# Side-chain swaps in a minibinder against a Eubacteriales transcriptional regulator

The target was a transcriptional regulator from Eubacteriales.

Target sequence: MNNLFRQMLICEKKIHQIKLDSIQDDFNQNEWIIMNSLYEVQVEKVLENDAMKHPGVRCLAEMMQCTPPMISKILRGLEKKDMITRSMDQQDKRNVQVTLTEFGKEKVKEGRIVLAAYTDQIVKRFGEEKLGQIIDFMNEFYEVSKEVMNDMNTENN

Starting minibinder: MKEELKVIARYLKLFVRIRAIFLFGYVFINKKITKEEKKKALDDFFKTYRLFQEFKKFIKKLS

Folding the sequences together gives this model.
């Protein structure tokens, strides 16, 4: 048990070291997550009519452990690179609206092409069957973990 | 019990990162993936993230 757990921690560190910015030149990993998410909303319109609660730019950044000052720093950097424009709601100065520039859209498009070529090679070399098995394993682990949490919440443990 | 919960939380955290890499590095950028498949992948990501947060919060109360 300790050996397997230790091996998983080593694997976690290796996966965490995958840097998307080494694959394309325009964005670091946090910038890429924000820019690509804006592209999906504003250009691809994937989330436009979803009844689910849609993740905003800030929500995604927080899941990647970005603080509010870090979010502000990232947005300032992207604006300085002419990738986005920011506007404040005149009635609510904390309601920052972020829009991709045409230059930003083109840079995300370029990055998506390069990253797609990289990930296609990973999928081809790793194998779609193995990838599917990993997804199934993660889904099963999620369901078991959820049952454990539910049991703890419904029992006087 | 505390050690088992910490193991589960670490696995969930690992899976959140793997799902994020998959989502932003493959799913969103692949033109062959439908909007429905993108939504499912996004939902799976957030479900895993929320469960990880629940475990993390619960473990903190025990510590």
């Amino acid at each position: 048990m300790n050996n397997l757990f230790r091996q998983m921690l080593i694997c976690e560190k290796k996966i965490h070291q995958i840097k998307l910015d080494s694959i394309q030149d325009d964005f670091n990993q946090n910038e890429w997550i924000i820019m690509n998410s804006l592209y999906e909303v504003q250009v691809e319109k994937v989330l436009e009519n979803d009844a689910m609660k849609h993740p905003g730019v800030r929500c995604l950044a927080e899941m990647m452990q970005c603080t509010p000052p870090m979010i502000s720093k990232i947005l300032r950097g992207l604006e300085k690179k002419d990738m986005i424009t920011r506007s404040m709601d005149q009635q609510d100065k904390r309601n920052v609206q972020v829009t991709l520039t045409e230059f930003g859209k083109e840079k995300v498009k370029e990055g998506r092409i390069v990253l797609a070529a990289y990930t296609d090679q990973i999928v081809k070399r790793f194998g779609e069957e193995k990838l599917g098995q990993i997804i199934d394993f993660m889904n099963e682990f999620y369901e078991v973990s959820k049952e454990v949490m539910n049991d703890m919440n419904t029992e006087n443990n | 019990m505390k050690e088992e919960l910490k193991v589960i939380a670490r696995y969930l955290k690992l899976f959140v990162r793997i799902r994020a890499i998959f989502l932003f590095g493959y799913v969103f950028i692949n033109k062959k993936i439908t909007k429905e498949e993108k939504k499912k992948a996004l939902d799976d990501f957030f479900k895993t993230y929320r469960l990880f947060q629940e475990f993390k919060k619960f473990i903190k109360k025990l510590s």

All structures and effects on binding were computed rather than measured, and are best read as plausible estimates.

## F22M + K47W

The first design, F22M + K47W, was predicted to bind far worse than the starting sequence, which remained the current lead. Binder Phe22 had rested against target Leu131 and Ile135, and binder Lys47 against target Tyr142. After the swaps the binder could not be placed reliably, leaving no new contacts to show which change was responsible.

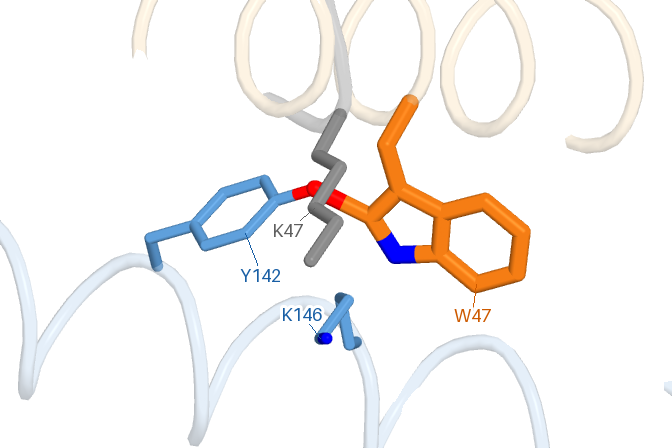
The K47W swap beside target Tyr142 and Lys146, with the old side chain in gray, the new one in orange and target residues in blue. The close-ups each come from a single predicted structure, whose polar contacts are dashed; only those that persist from model to model count as bonds in the text.

## I8M + F45I

With I8M + F45I, computed binding went down. Binder Ile8 had touched the ring of target Phe141, whereas methionine reached target Ser145 and Val148 instead. Binder position 45 met target Met63 with either side chain. Giving up a nonpolar contact with Phe141 may have been costly, although the binder also lost contacts with target Val123 and Ile135.

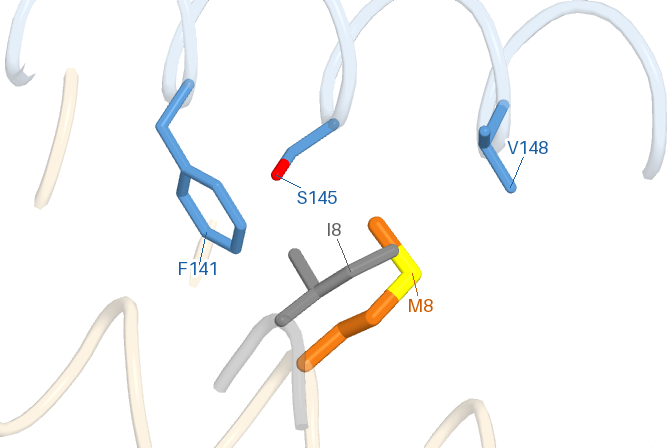
The I8M swap with target Phe141, Ser145 and Val148.

## L12Q + F28Y

Combining L12Q + F28Y greatly reduced predicted binding. Binder Leu12 had lain against target Phe141 and Ser145, while binder Phe28 touched target Glu40 and made a backbone hydrogen bond to target Arg112. Both swaps added polar groups, which are costly to bury without a partner, but no dependable complex emerged to test that explanation.

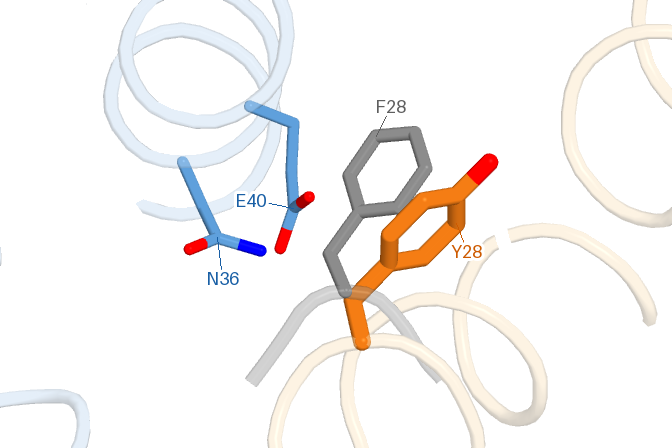
The F28Y swap with target Asn36 and Glu40.

## Y11M + R17K

The Y11M + R17K design was a better predicted binder and became the current lead. Binder Met11 kept the tyrosine's contacts with target Met8 and Phe141 and added target Glu12. At binder position 17, lysine retained a hydrogen bond to target His16 but formed its salt bridge with target Asp21, where arginine had paired with target Glu12. The whole binder shifted, so the slimmer side chains may have allowed a more comfortable fit, though neither could be credited alone.

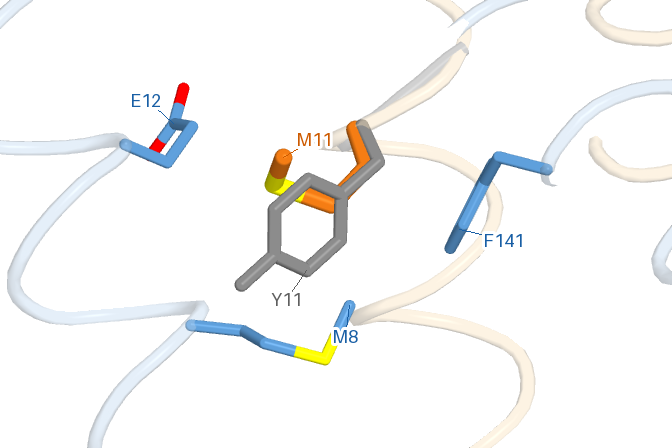
The Y11M swap with target Met8, Glu12 and Phe141, the old binder superimposed on the new pose.

## F45Y + K47I

The predicted effect of F45Y + K47I was strongly negative. Binder position 45 stayed against target Ile33, but isoleucine at 47 lost the lysine's contact with target Tyr142. Nearby, binder Tyr49 came away from target Ile33 and Met64. A short, branched isoleucine may have lacked the reach of lysine, or the added hydroxyl at 45 may have disturbed its neighbors.

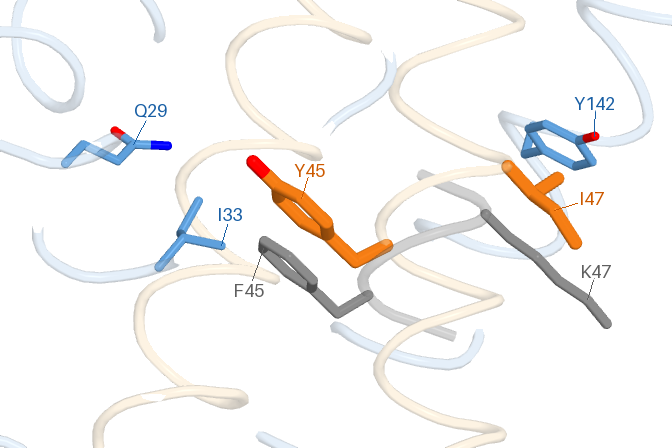
The F45Y and K47I swaps with target Gln29, Ile33 and Tyr142.

## I8W + L12Q

Computed binding fell sharply with I8W + L12Q. In the current lead, binder Ile8 and Leu12 both leaned on target Phe141, and Ile8 also reached target Phe5. The variant had no trustworthy placement. A bulky indole and a polar amide could each have spoiled this nonpolar cluster.

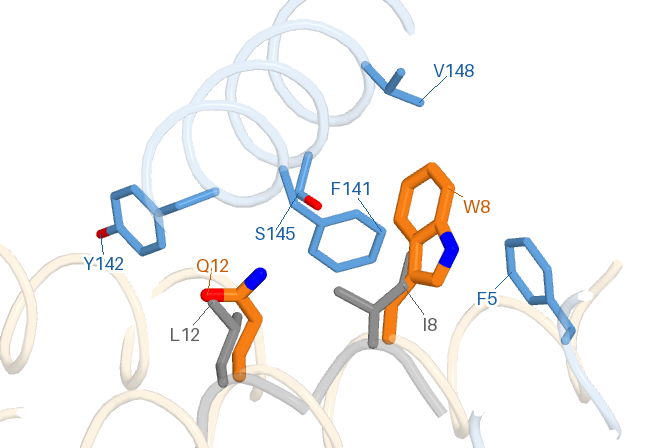
The I8W and L12Q swaps with target Phe5, Phe141, Tyr142, Ser145 and Val148.

## I21V + L42Y

Predicted binding improved with I21V + L42Y, and both swaps were carried forward. Binder Val21 preserved the contacts with target Leu20 and Leu115 and added target Tyr118. Binder Tyr42 still touched target Leu47, as leucine had, but also met target Ser37 and hydrogen-bonded to it. Tyrosine plausibly suited this mixed surface by offering both a nonpolar ring and a hydroxyl, although its contribution was not separated from the valine's.

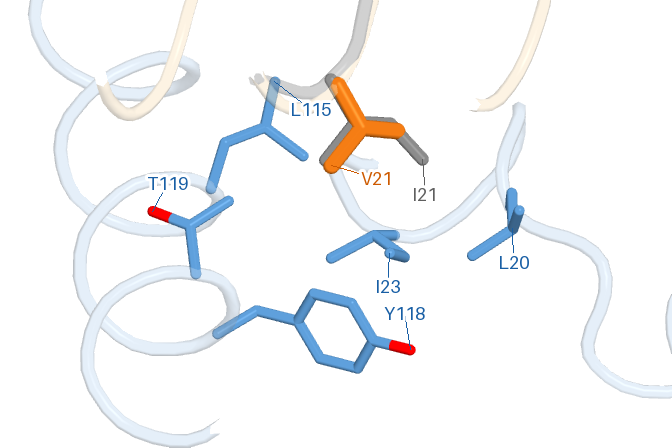
The I21V swap with target Leu20, Ile23, Leu115, Tyr118 and Thr119.

## L5N + V16H

The L5N + V16H design was a much poorer predicted binder. Binder Leu5 had covered target Met152, while binder Val16 only grazed target Gln29. Asparagine is polar and a poor helix former, and histidine needs more room than valine, but the new complex was too uncertain to support either explanation.

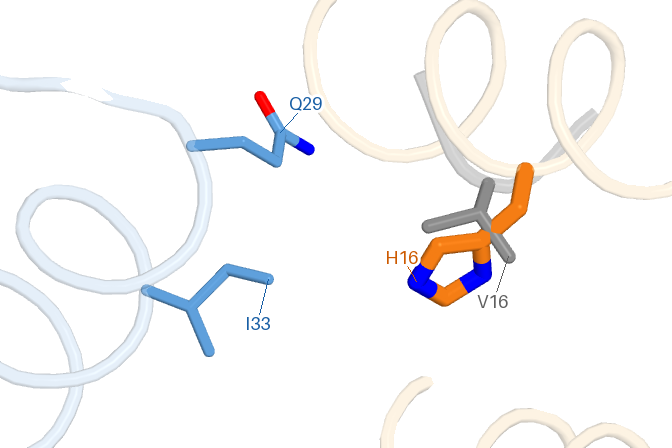
The V16H swap with target Gln29 and Ile33, the variant superimposed on the earlier pose.

## K39V + Y49N

Introducing K39V + Y49N reduced predicted binding. Binder position 39 merely brushed target Val46 and Leu47 before and after. Binder Tyr49, however, had fitted against target Ile33 and Met64 and hydrogen-bonded to the Met64 backbone, whereas asparagine scarcely reached target Met63 and Met64. The shorter side chain at 49 therefore seemed the likelier cause.

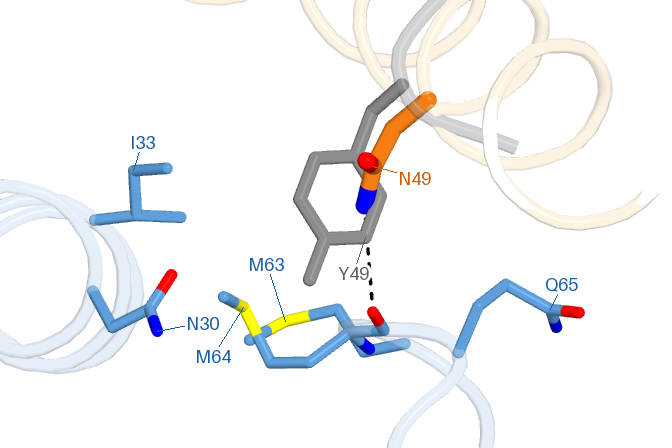
The Y49N swap with target Asn30, Ile33, Met63, Met64 and Gln65.

## K17E + G25L

The design carrying K17E + G25L was predicted to bind worse. Reversing the charge at binder position 17 removed the salt bridge to target Asp21 and put a carboxylate near target Glu12, where repulsion would be expected. Binder Leu25 gained contact with target Leu20 and a backbone hydrogen bond to target Thr119, where glycine had made only glancing contact. The binder also shifted, loosening its hold around target Phe5.

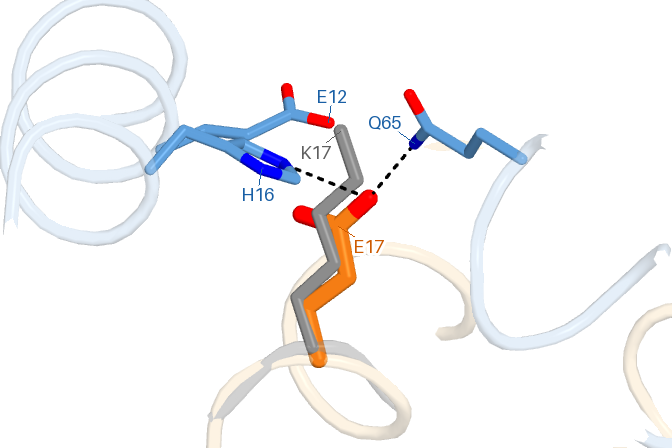
The K17E swap with target Glu12, His16 and Gln65, the old binder superimposed on the new pose.

## V7F + L12M

With V7F + L12M, computed binding went down steeply. Binder Val7 had sat against target Phe5 and Met8, and binder Leu12 against target Phe141. No reliable arrangement was found for the variant. Because both replacements were nonpolar, the result suggested that size and shape mattered here as well as hydrophobicity.

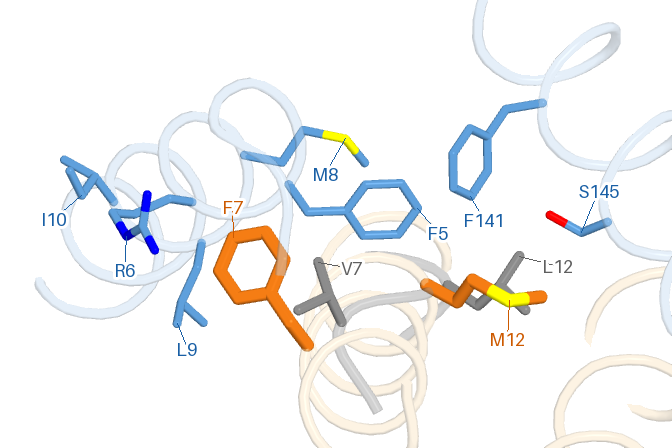
The V7F and L12M swaps near target Phe5, Met8, Phe141 and Ser145, the variant superimposed on the earlier pose.

## F22T + K57I

The F22T + K57I pair had a negative predicted effect. Binder Phe22 now lay against target Thr119 and Ile122 in the current lead, and threonine kept only a faint touch on Thr119. Binder position 57 lost a marginal contact with target Gln65. Removing the large nonpolar side chain at 22 probably mattered more.

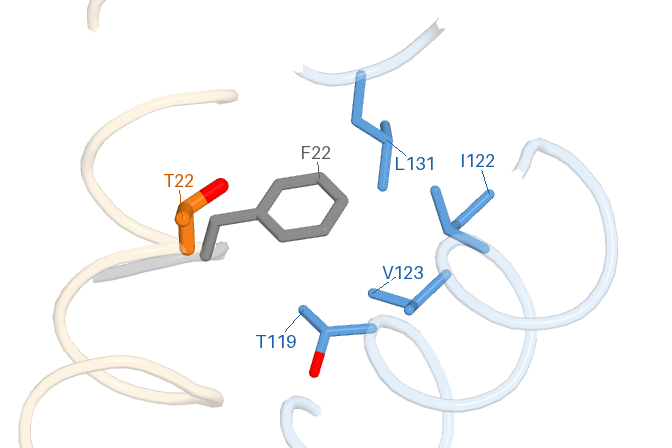
The F22T swap with target Thr119, Ile122, Val123 and Leu131.

## I29E + F55Y

Computed binding went up with I29E + F55Y, making this design the current lead. Binder Glu29 kept the isoleucine's contact with target Ala116, added target Arg112 and formed a salt bridge with target Lys109. Binder Tyr55 stayed against target Ser145 and Met149 and gained a hydrogen bond to the Ser145 backbone. Each swap thus added a polar interaction while preserving existing packing, and either or both could have helped.

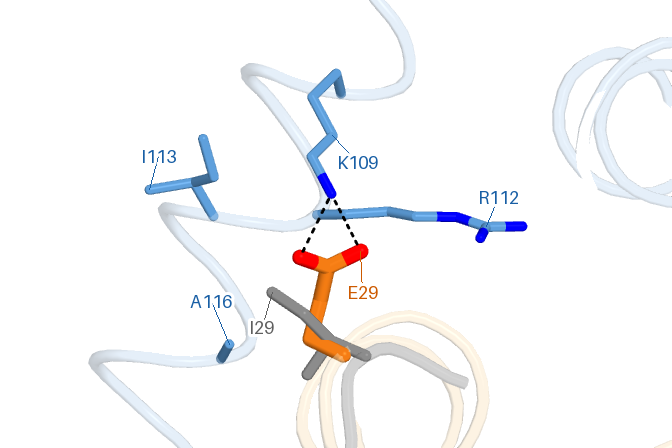
The I29E swap with target Lys109, Arg112, Ile113 and Ala116.

## K38E + Y49D

Predicted binding was greatly reduced by K38E + Y49D. Binder Lys38 had touched target Val46, whereas glutamate sat near the like charge of target Glu40. Binder Asp49 held none of the tyrosine's contacts with target Ile33, Met64 and Gln65, including the backbone hydrogen bond. Repulsion at one site may have compounded lost packing at the other.

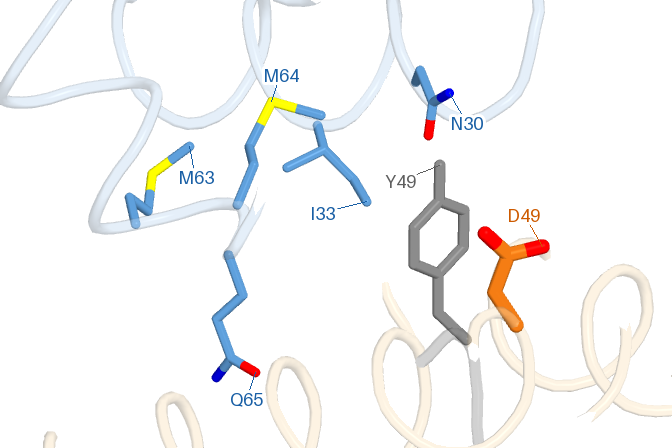
The Y49D swap with target Asn30, Ile33, Met63, Met64 and Gln65.

## E29R + K39M

The E29R + K39M design was a poorer predicted binder. Binder Arg29 traded the salt bridge with target Lys109 for one with target Asp120 and hydrogen-bonded to the backbone of target Ala116. Binder Met39 settled more firmly on target Leu47 than lysine had. These local contacts did not explain the decline, though losses elsewhere, including the backbone hydrogen bond from binder Tyr26 to target Thr119, may have contributed.

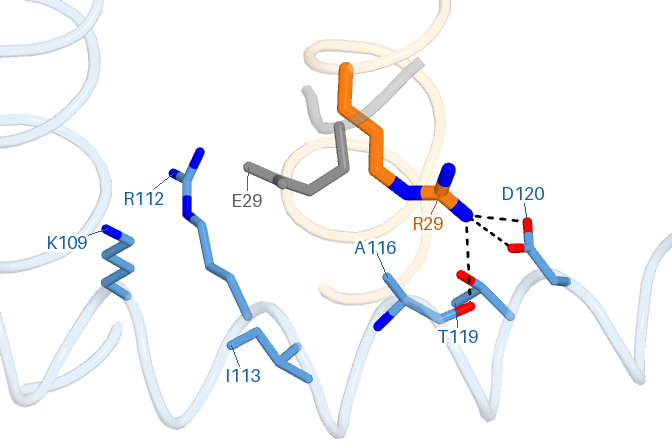
The E29R swap near target Lys109, Arg112, Ala116 and Asp120.

## K17M + Y42D

Together, K17M + Y42D had a strongly negative predicted effect. Binder Met17 could not keep the salt bridge to target Asp21 and touched target Met63 as the binder shifted. Binder Asp42 gave up target Ser37 and Leu47 and only skimmed target Pro55. Losing anchors on both binder helices at once may have accounted for the size of the drop.

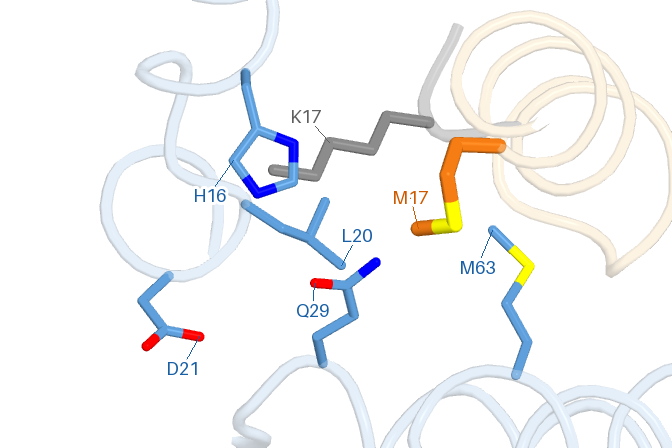
The K17M swap with target His16, Leu20, Asp21, Gln29 and Met63.

## I8V + F22L

Predicted binding was essentially unchanged by I8V + F22L, and the current lead was kept. Binder Val8 retained target Phe141 and added target Phe5, while binder Leu22 met target Leu131 in place of Thr119 and Ile122. Somewhat smaller nonpolar residues thus appeared acceptable. The salt bridge from binder Glu29 to target Lys109 disappeared, suggesting that it was not indispensable.

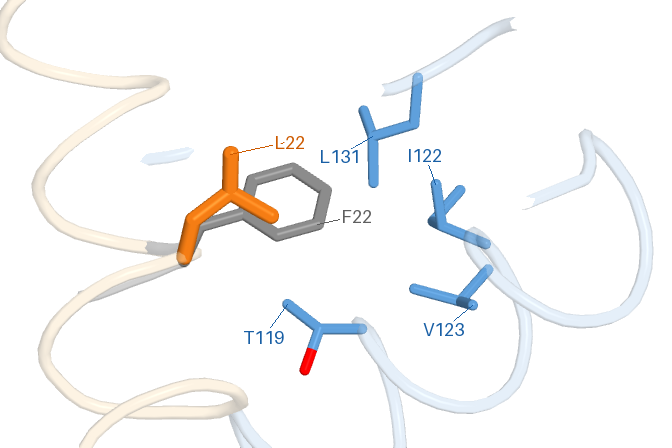
The F22L swap with target Thr119, Ile122, Val123 and Leu131.

## L12T + R19Q

With L12T + R19Q, the binder was predicted to bind worse. Binder Leu12 had pressed on target Phe141 and Ser145, but threonine hardly reached Phe141. Binder Gln19 stayed against target Met138 yet lacked the arginine's hydrogen bond to target Asn139. Either replacement may simply have been too short.

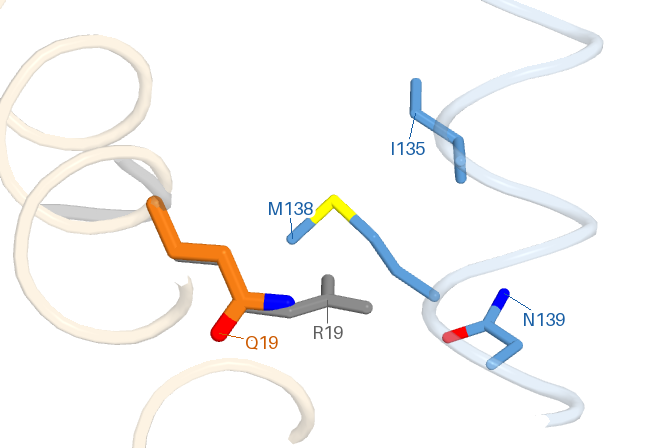
The R19Q swap with target Ile135, Met138 and Asn139.

## M11F + V21L

The M11F + V21L swaps left computed binding about level and were not adopted. Binder Phe11 met target Met8, Glu12 and Phe141, just as methionine had. Binder Leu21 kept target Leu115 and Tyr118 while exchanging target Leu20 for Ile23 and Thr119. Both sites seemed to accommodate more than one nonpolar shape.

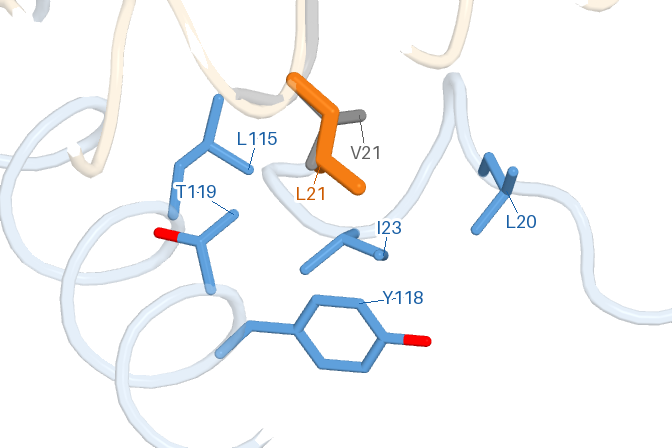
The V21L swap with target Leu20, Ile23, Leu115, Tyr118 and Thr119.

## Y11M + R17K + I21V + I29E + L42Y + F55Y

The best design overall carried these six swaps. It was a far better predicted binder than the starting sequence, and its interface was modelled with confidence.

Final minibinder: MKEELKVIARMLKLFVKIRAVFLFGYVFENKKITKEEKKKAYDDFFKTYRLFQEYKKFIKKLS

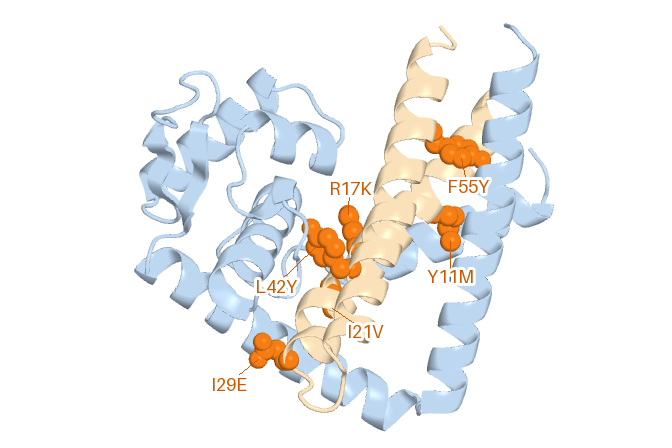
The whole final complex, with the target in pale blue, the binder in pale orange and side chains that differ from the start as orange spheres.

Because swaps always came in pairs, preferences at single positions remained inferences. On the binder's first helix, the predictions favored a nonpolar face around target Phe141: isoleucine or valine at 8, methionine or phenylalanine at 11 and leucine at 12, beside the unvaried Phe15. Farther along, they favored valine or leucine at 21, facing target Leu115 and Tyr118, and phenylalanine or leucine at 22. Charged residues did well beside suitable partners, with binder Lys17 near target Asp21, binder Arg19 near target Asn139 and binder Glu29 near target Lys109 and Arg112.

On the second helix, the predictions favored tyrosines that combined packing with a hydrogen bond. Those at binder positions 42, 49 and 55 engaged target Ser37, Met64 and Ser145, respectively.

The predictions argued against replacing binder Leu12 or Lys47, putting bulky aromatics at 7 or 8, or using short polar residues at 5, 22, 42 or 49. They also disfavored acidic side chains at binder positions 17 and 38, where the target presented negative charges of its own.